# Antibody Fv against a bacterial T9SS type A sorting domain-containing protein

Target sequence: MPTEYKLEQNYPNPFNPSTIISYQLPKAGNVTLKVFDVLGREVATLVDEFRTAGSYEVEFNPASSIKNPASGIYFYQLKAGEFVETKKMLLLK

Starting Fv: VH: EVQLQESGPGLVQPSQSLSITCTVSGFSDDKLVAHWVRQSPGKGLEWLGVIWAFDYTSYNAAFISRLSISKDNSKSQVFFKMNSLQTNDTAIYFCVRMNVELERAEYWGQGTLVTVSA VL: DVLMTQTPLSLPVSLGDQASISCRSSQTLSYSNGYTRLEWYLQKPGQSPKLLIYKVSNRASGVPDRFSGSGSGTDFTLKISRVEAADLGVYYCFQSFEERSTFGGGTKLEIK

This is the structural model for those sequences.
């Protein structure tokens, strides 16, 4: 059972065509995990729901989530209660 | 209307650091994406760096060891700091804001002249 | 980093002429879906550069349709179908393909 919030670096990174984003929650709550481009535009929502405490993985495939995905840097941000963390990932197509 | 105003020191001595503040009006959020560009007298435009979303920065490789770009979203300001100036750093320095909706570097300040002289 | 080579460096014209300016990159500027961040700027004496063309061929607001951009991959062209006095100045291409951006060396459009 996780004792702290954590957003992990995606793996593989760089990635093509998909990657795994892992995170952990020490307690239940509403969770969002969103993807942004370098301009700060939200381009995908991977998680937007209530989740119990635990460890989680989500697959990100740009073709299924992003309109016209391009190679480059993307950001992913986890929000859970007051916990907010953002990491970057590199898509190589 | 988006407007940009650079504020810099004018005259700097060799080996000193340069600090320029770009004040951006008409827009305030995490989408403030700004480039810095300079133009030496009688020369072309030289791209120096950019601050992207979430404070991610990318720099011209020739400047990466002495250049730092940051921003303060609450003040709608972008900051440029360059260390170890020499006389060949004399230039007009521009801040340039992206129009994020149209994906173009549309809004330019008028530039601030920085002279590096002993 | 991506090298941007502009030709010619100086382009003397008579008013009413067609002008053509070339910009070549050291590597492709296009993503696999065709998306290409290539821009053209005009800088008149004593002024800040102004955006003319973005994403290769799109005219910025207020830019006359006598300006047109074209190209793909590594080769890009700006054309002015009928040069007016207001068009004189230095033209720059600019790429922002990935994280780092580069200007071309500039092309001065001037009267013969």

The site spans a strand face bearing Phe36, Ile73, Phe75, Thr86 and Lys88, a loop from Asp37 to Arg41, and a region formed by Ala70, Ser71 and the terminal Leu92 and Lys93. In the starting Fv, CDR-H2 covers the strand face, all three heavy CDRs meet the loop, and CDR-L1 touches Ala70.

Antibody residues are labelled heavy or light and numbered sequentially along each chain; unlabelled residues belong to the target. All structures are modelled, and every binding outcome is a prediction drawn from them rather than a measurement. Each mutant is compared with its parent, the best design so far.

## CDR-H2 and the neighbouring loops

Heavy Tyr56 to Phe, heavy Val100 to Glu and light Tyr35 to Phe together improve predicted binding. The pose shifts, and the ring at heavy 56, now without its hydroxyl, leaves Ile73 for Thr86 and Lys87 while keeping Phe75 and Lys88. Heavy Trp52 moves from Leu39 onto Ile73 and Phe75, and heavy Ala53 also reaches Phe75. Heavy Glu100 lies against Leu39 as the valine does, and light Phe35 gains Ser71. Better coverage of the hydrophobic face may contribute, though this mutant cannot separate the substitutions. It becomes the parent.

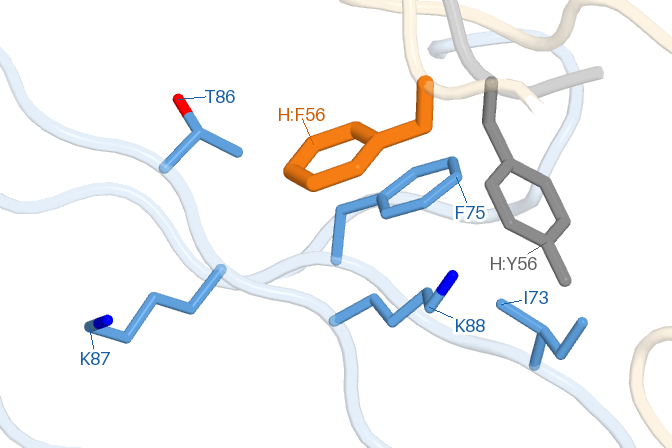
Heavy Tyr56 to Phe near Ile73, Phe75 and Lys88, with the old side chain gray, the new one orange and target residues blue. Only one of the repeated predictions is pictured each time, with dashes for its possible hydrogen bonds; the discussion ignores those that don't recur across predictions.

Heavy Phe56 to Lys is predicted to weaken binding greatly. No reliable pose emerges. The parent's ring rests against Phe75, Thr86, Lys87 and Lys88, so lysine probably sacrifices hydrophobic packing while bringing positive charge toward the target's lysines.

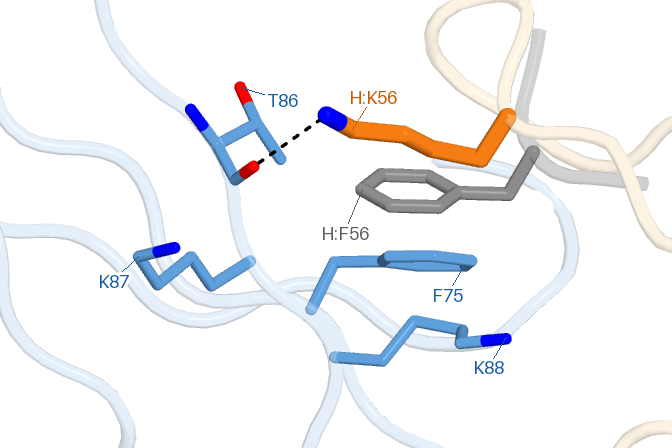
Heavy Phe56 to Lys beside Phe75, Thr86, Lys87 and Lys88.

With heavy Phe56 to Leu and light Arg37 to Lys, predicted binding is essentially unchanged. Leucine loses Lys87 but retains Phe75, Thr86 and Lys88, suggesting that a large aliphatic group can stand in for the ring. The hydrogen bond from light Arg37 to the Ser71 backbone disappears, while the backbones of heavy Thr57 and light Ser32 gain bonds to Lys88 and Lys93, respectively. The parent is kept.

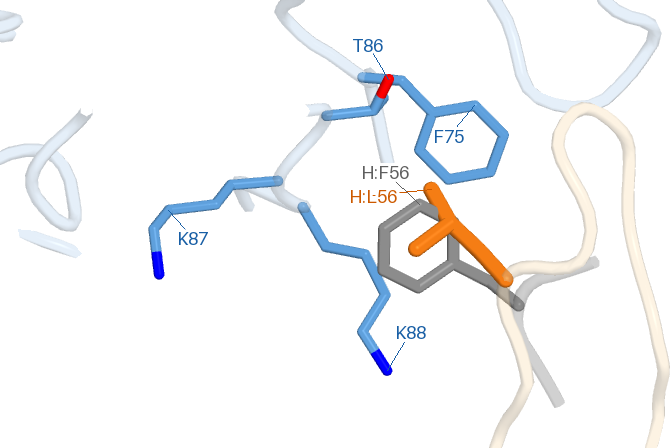
Heavy Phe56 to Leu beside Phe75, Thr86, Lys87 and Lys88.

Reverting heavy Glu100 to Val reduces predicted binding. Valine keeps Leu39 and adds Arg41, but heavy Ala53 leaves Phe75 and light Glu99 loses its salt bridge with Lys88. The reversion isolates a benefit of the glutamate, which may act through the seating of the whole Fv.

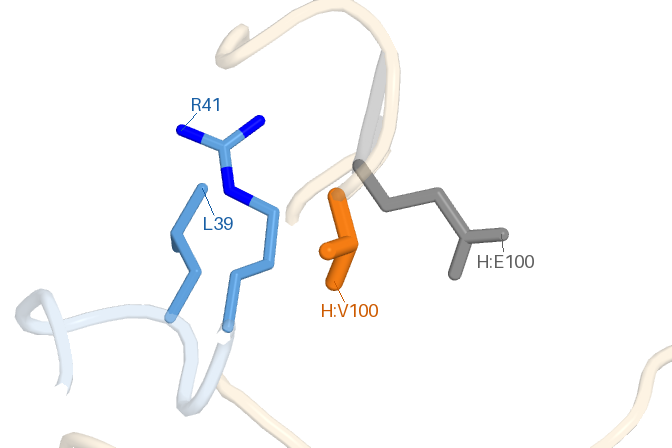
Heavy Glu100 to Val near Leu39 and Arg41, with the parent overlaid on the new pose.

For heavy Phe54 to Lys, the predicted effect is strongly negative. The mutant cannot be placed with confidence. In the parent, this ring sits against Phe36, Phe75 and Thr86, a largely aromatic patch where burying a charge is likely to be costly.

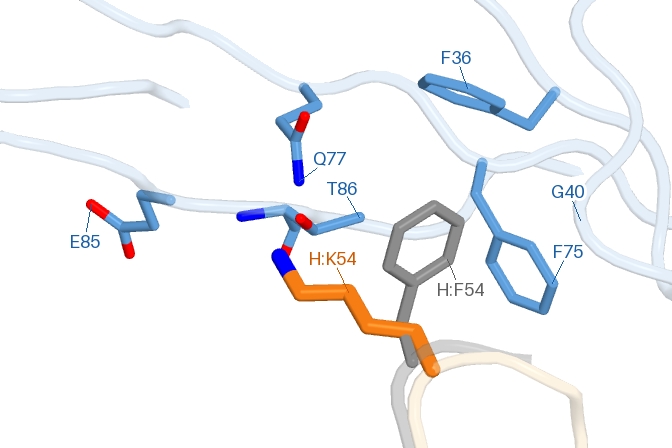
Heavy Phe54 to Lys, overlaid on the parent's pose near Phe36, Phe75 and Thr86.

Light Arg37 to Lys alone leaves predicted binding about the same. The hydrogen bond to the Ser71 backbone is again lost, as is the contact of light Glu99 with Ile73, so neither appears essential. The parent keeps its arginine.

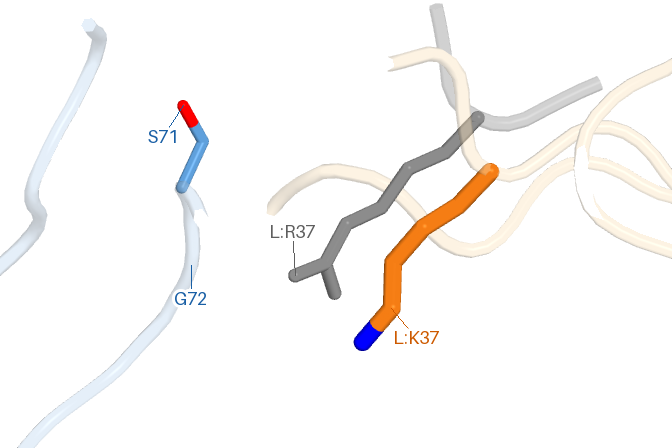
Light Arg37 to Lys beside Ser71 and Gly72.

The mutant carrying heavy Phe56 to Asp is expected to be a much weaker binder. Aspartate forms a salt bridge with Lys88 and still touches Phe75, but gives up Thr86 and Lys87, and heavy Ala53 slips off Phe75. The charge pair apparently cannot replace a broad nonpolar surface.

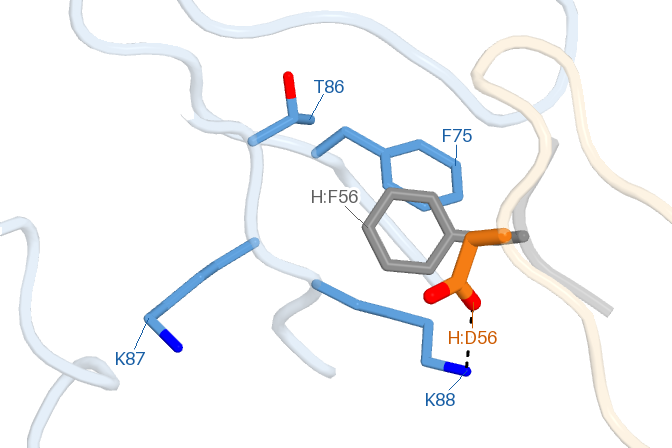
Heavy Phe56 to Asp beside Phe75, Thr86, Lys87 and Lys88.

## CDR-L1 at the target's C terminus, with heavy-chain contacts

Light Asn33 to Asp is predicted to strengthen binding. Asparagine already lies against Lys93; the similarly shaped aspartate keeps that contact and adds a salt bridge. Light Ser32 also gains a backbone hydrogen bond with Lys93. These gains seem to outweigh new like-charge approaches, of heavy Glu101 to Asp37 and heavy Arg104 to Arg41. This mutant becomes the parent.

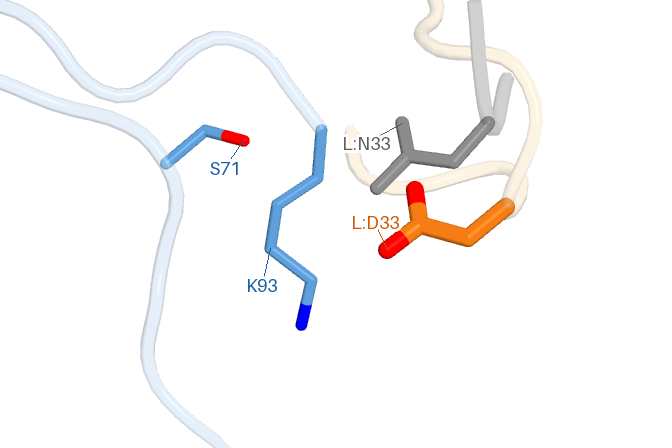
Light Asn33 to Asp beside Ser71 and Lys93.

Combining heavy Arg104 to Ala, light Tyr31 to Arg and light Phe35 to Pro has a negative predicted effect. Alanine removes the like charge near Arg41, which gains a salt bridge with heavy Glu103. However, light Tyr31 loses its seat on Ser71, Leu92 and Lys93, its replacement only grazing Ala70 and Ser71. Proline loses the ring's contacts with those last two residues, and light Ser32 releases Lys93. The light-chain losses plausibly outweigh the heavy-chain gains.

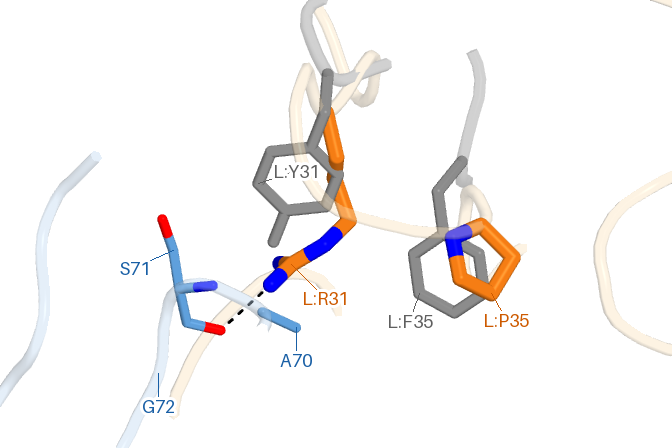
Light Tyr31 to Arg and light Phe35 to Pro near Ala70 and Ser71, with the parent overlaid on the new pose.

With heavy Phe54 to Asn, light Asp33 to Phe and light Phe35 to Leu, predicted binding is sharply reduced. There is no dependable pose to inspect. The substitutions remove both the ring facing Phe36 and Phe75 and the charge paired with Lys93, and alter the side chain beside Ala70 and Ser71. Their separate costs are unknown.

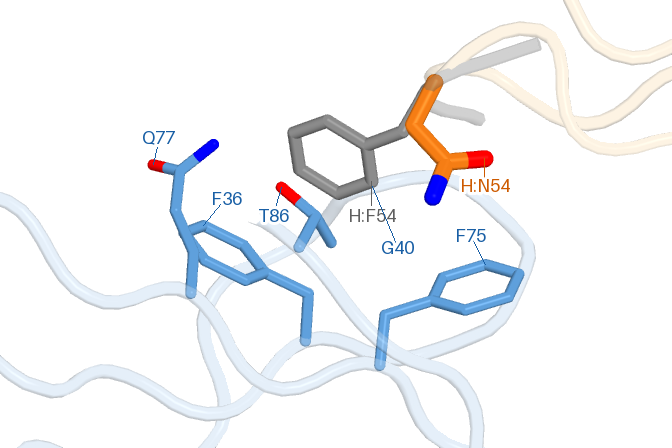
Heavy Phe54 to Asn, overlaid on the parent's pose near Phe36, Phe75 and Thr86.

A mutant with heavy Phe56 to Val, light Tyr31 to Leu and light Arg37 to Tyr is predicted to bind far more weakly. The short valine reaches only Phe75, and light Leu31 keeps only Ser71. Light Tyr37 brushes Ala70 and Ser71 without the arginine's hydrogen bond. Contact thins on both chains, so the loss may have several causes.

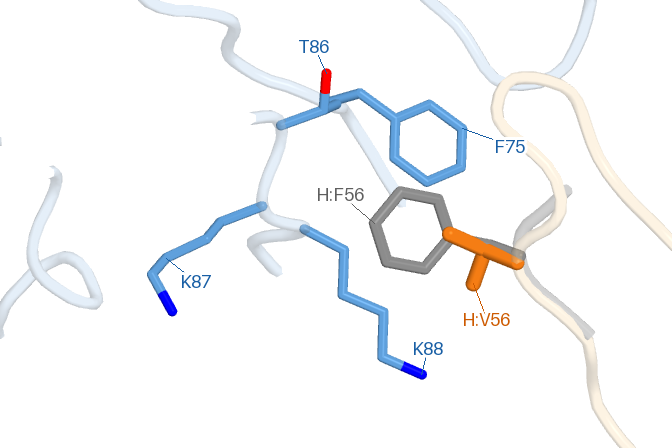
Heavy Phe56 to Val beside Phe75, Thr86, Lys87 and Lys88.

## The Asp37 to Arg41 loop and the wider interface

Heavy Lys31 to Asn with heavy Glu101 to Asp has a positive predicted effect. The shorter acid keeps its contact and salt bridge with Arg41, adds Leu39 and no longer sits close to the negative Asp37. Heavy Asn31 only skims Leu39 and Gly40, whereas the lysine rests on Gly40. Relief of repulsion is a reasonable explanation, although neither substitution is tested alone. Both pass into the new parent.

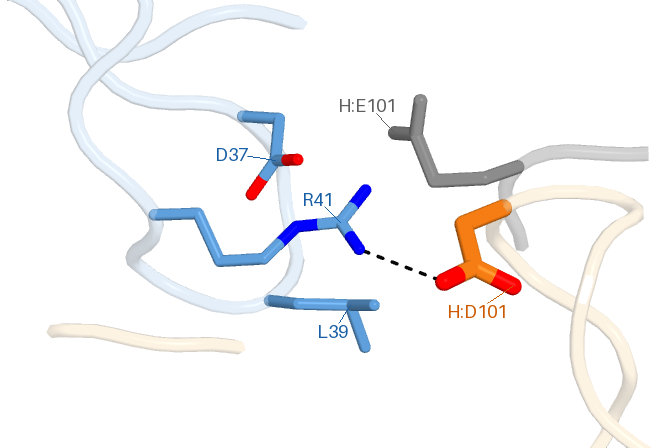
Heavy Glu101 to Asp beside Asp37, Leu39 and Arg41.

Heavy Trp52 to Val, light Tyr31 to Phe and light Phe97 to Ile together greatly reduce predicted binding. The pose shifts, and none of the new side chains holds a steady contact. Valine is probably too small to span Val38, Ile73 and Phe75 as the indole does. The light chain also loses the tyrosine's contacts with Ser71 and Leu92 and a glancing one from light Phe97 to Leu92, while heavy Ala53 loses its backbone hydrogen bond with Val38.

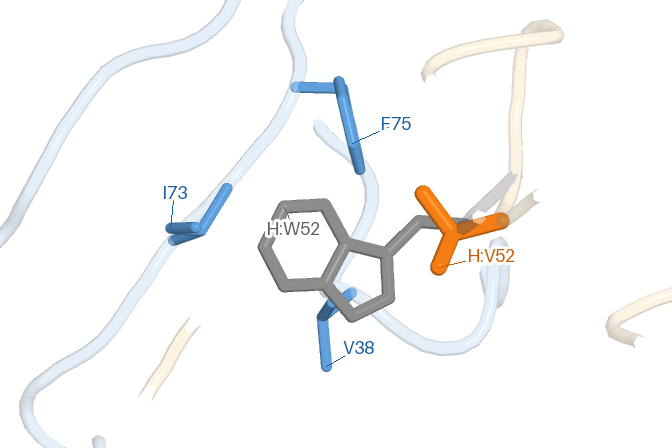
Heavy Trp52 to Val beside Val38, Ile73 and Phe75.

Heavy Phe56 to Ser is expected to give a far weaker binder. The small polar side chain retains only Phe75. Further away, heavy Glu100 leaves Leu39 and heavy Asp101 loses its salt bridge with Arg41, suggesting that bulk on the strand face also helps position CDR-H3.

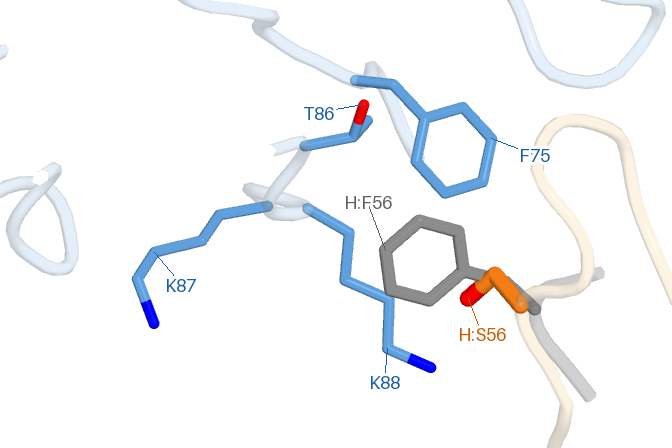
Heavy Phe56 to Ser beside Phe75, Thr86, Lys87 and Lys88.

After heavy Glu100 to Ile, the Fv is predicted to bind more weakly. Although hydrophobic, isoleucine fails to keep Leu39, and the bridge from heavy Asp101 to Arg41 breaks. Since valine also trails glutamate, this position may prefer negative charge near Arg41 or tolerate β-branching poorly.

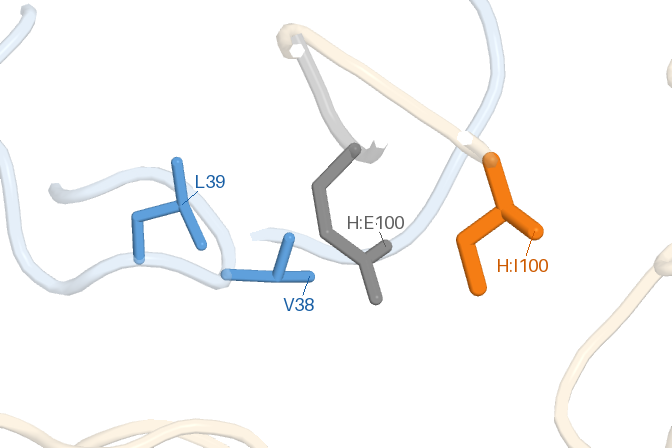
Heavy Glu100 to Ile beside Val38 and Leu39.

Light Tyr31 to Leu on its own has a roughly neutral predicted effect. Leucine covers Ser71 and Leu92 as tyrosine does, so the ring and hydroxyl seem dispensable in this parent. The substitution is not carried forward.

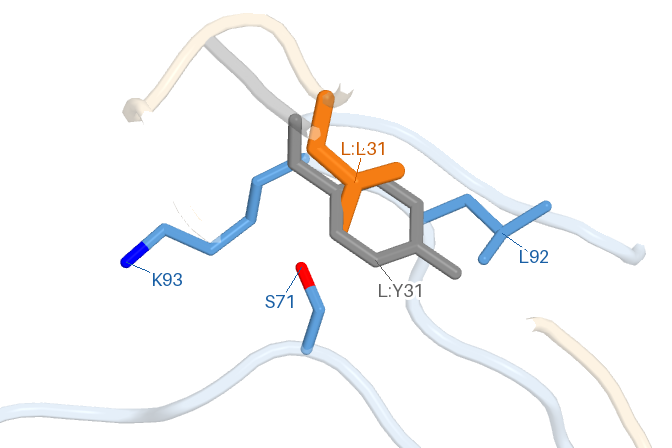
Light Tyr31 to Leu beside Ser71, Leu92 and Lys93.

Heavy Ala53 to Val with light Asp33 to Glu is predicted to weaken binding severely. In a shifted pose, valine keeps Phe75 but loses the backbone hydrogen bond with Val38. Heavy Val33 and heavy Glu100 leave Leu39, and heavy Asp101 no longer pairs with Arg41. Light Glu33 only grazes Lys93, lacking the aspartate's salt bridge and its hydrogen bond to Ser71. Either larger side chain could be upsetting a close fit.

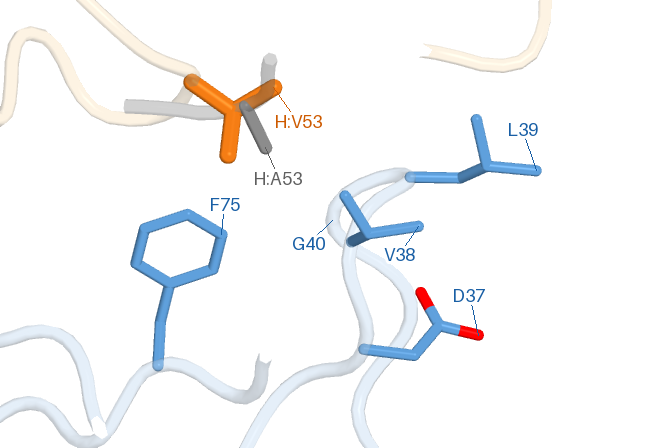
Heavy Ala53 to Val beside Val38, Leu39 and Phe75.

## The whole interface

The best design carries heavy Lys31 to Asn, heavy Tyr56 to Phe, heavy Val100 to Glu, heavy Glu101 to Asp, light Asn33 to Asp and light Tyr35 to Phe. It is predicted to bind much more tightly than the starting Fv.

Final Fv: VH: EVQLQESGPGLVQPSQSLSITCTVSGFSDDNLVAHWVRQSPGKGLEWLGVIWAFDFTSYNAAFISRLSISKDNSKSQVFFKMNSLQTNDTAIYFCVRMNEDLERAEYWGQGTLVTVSA VL: DVLMTQTPLSLPVSLGDQASISCRSSQTLSYSDGFTRLEWYLQKPGQSPKLLIYKVSNRASGVPDRFSGSGSGTDFTLKISRVEAADLGVYYCFQSFEERSTFGGGTKLEIK

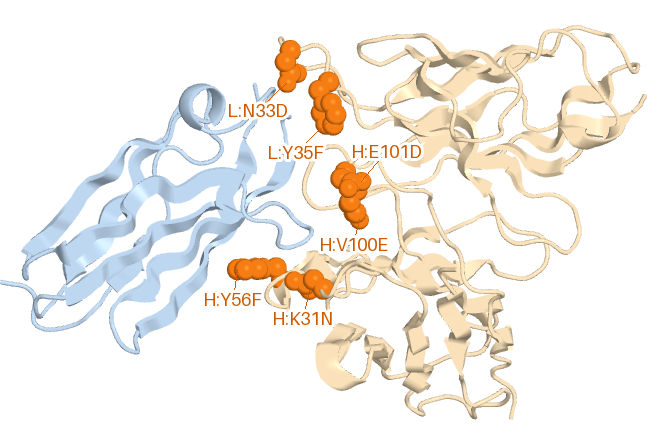
The final complex, with the target pale blue, the Fv pale orange and side chains that differ from the start shown as orange spheres.

The predictions favor a hydrophobic CDR-H2 gathered around Phe75, made of heavy Trp52, heavy Phe54 and a large nonpolar residue at heavy 56, where Phe or apparently Leu serves. Within this cluster, the small heavy Ala53 bonds to the Val38 backbone. Around it, they favor acids facing the target's basic residues: light Asp33 at Lys93, heavy Asp101 at Arg41 with heavy Glu100 alongside, and light Glu99, never varied, at Lys88. Light 31 accepts Tyr or Leu, and light 37 accepts Arg or Lys.

The clearest predicted choices to avoid are Lys at heavy 54, charged or small polar residues at heavy 56 even when a salt bridge forms, and Val or Ile at heavy 100. Shrinking heavy Trp52 and enlarging heavy Ala53 or light Asp33 also look risky, though that evidence comes only from combined substitutions.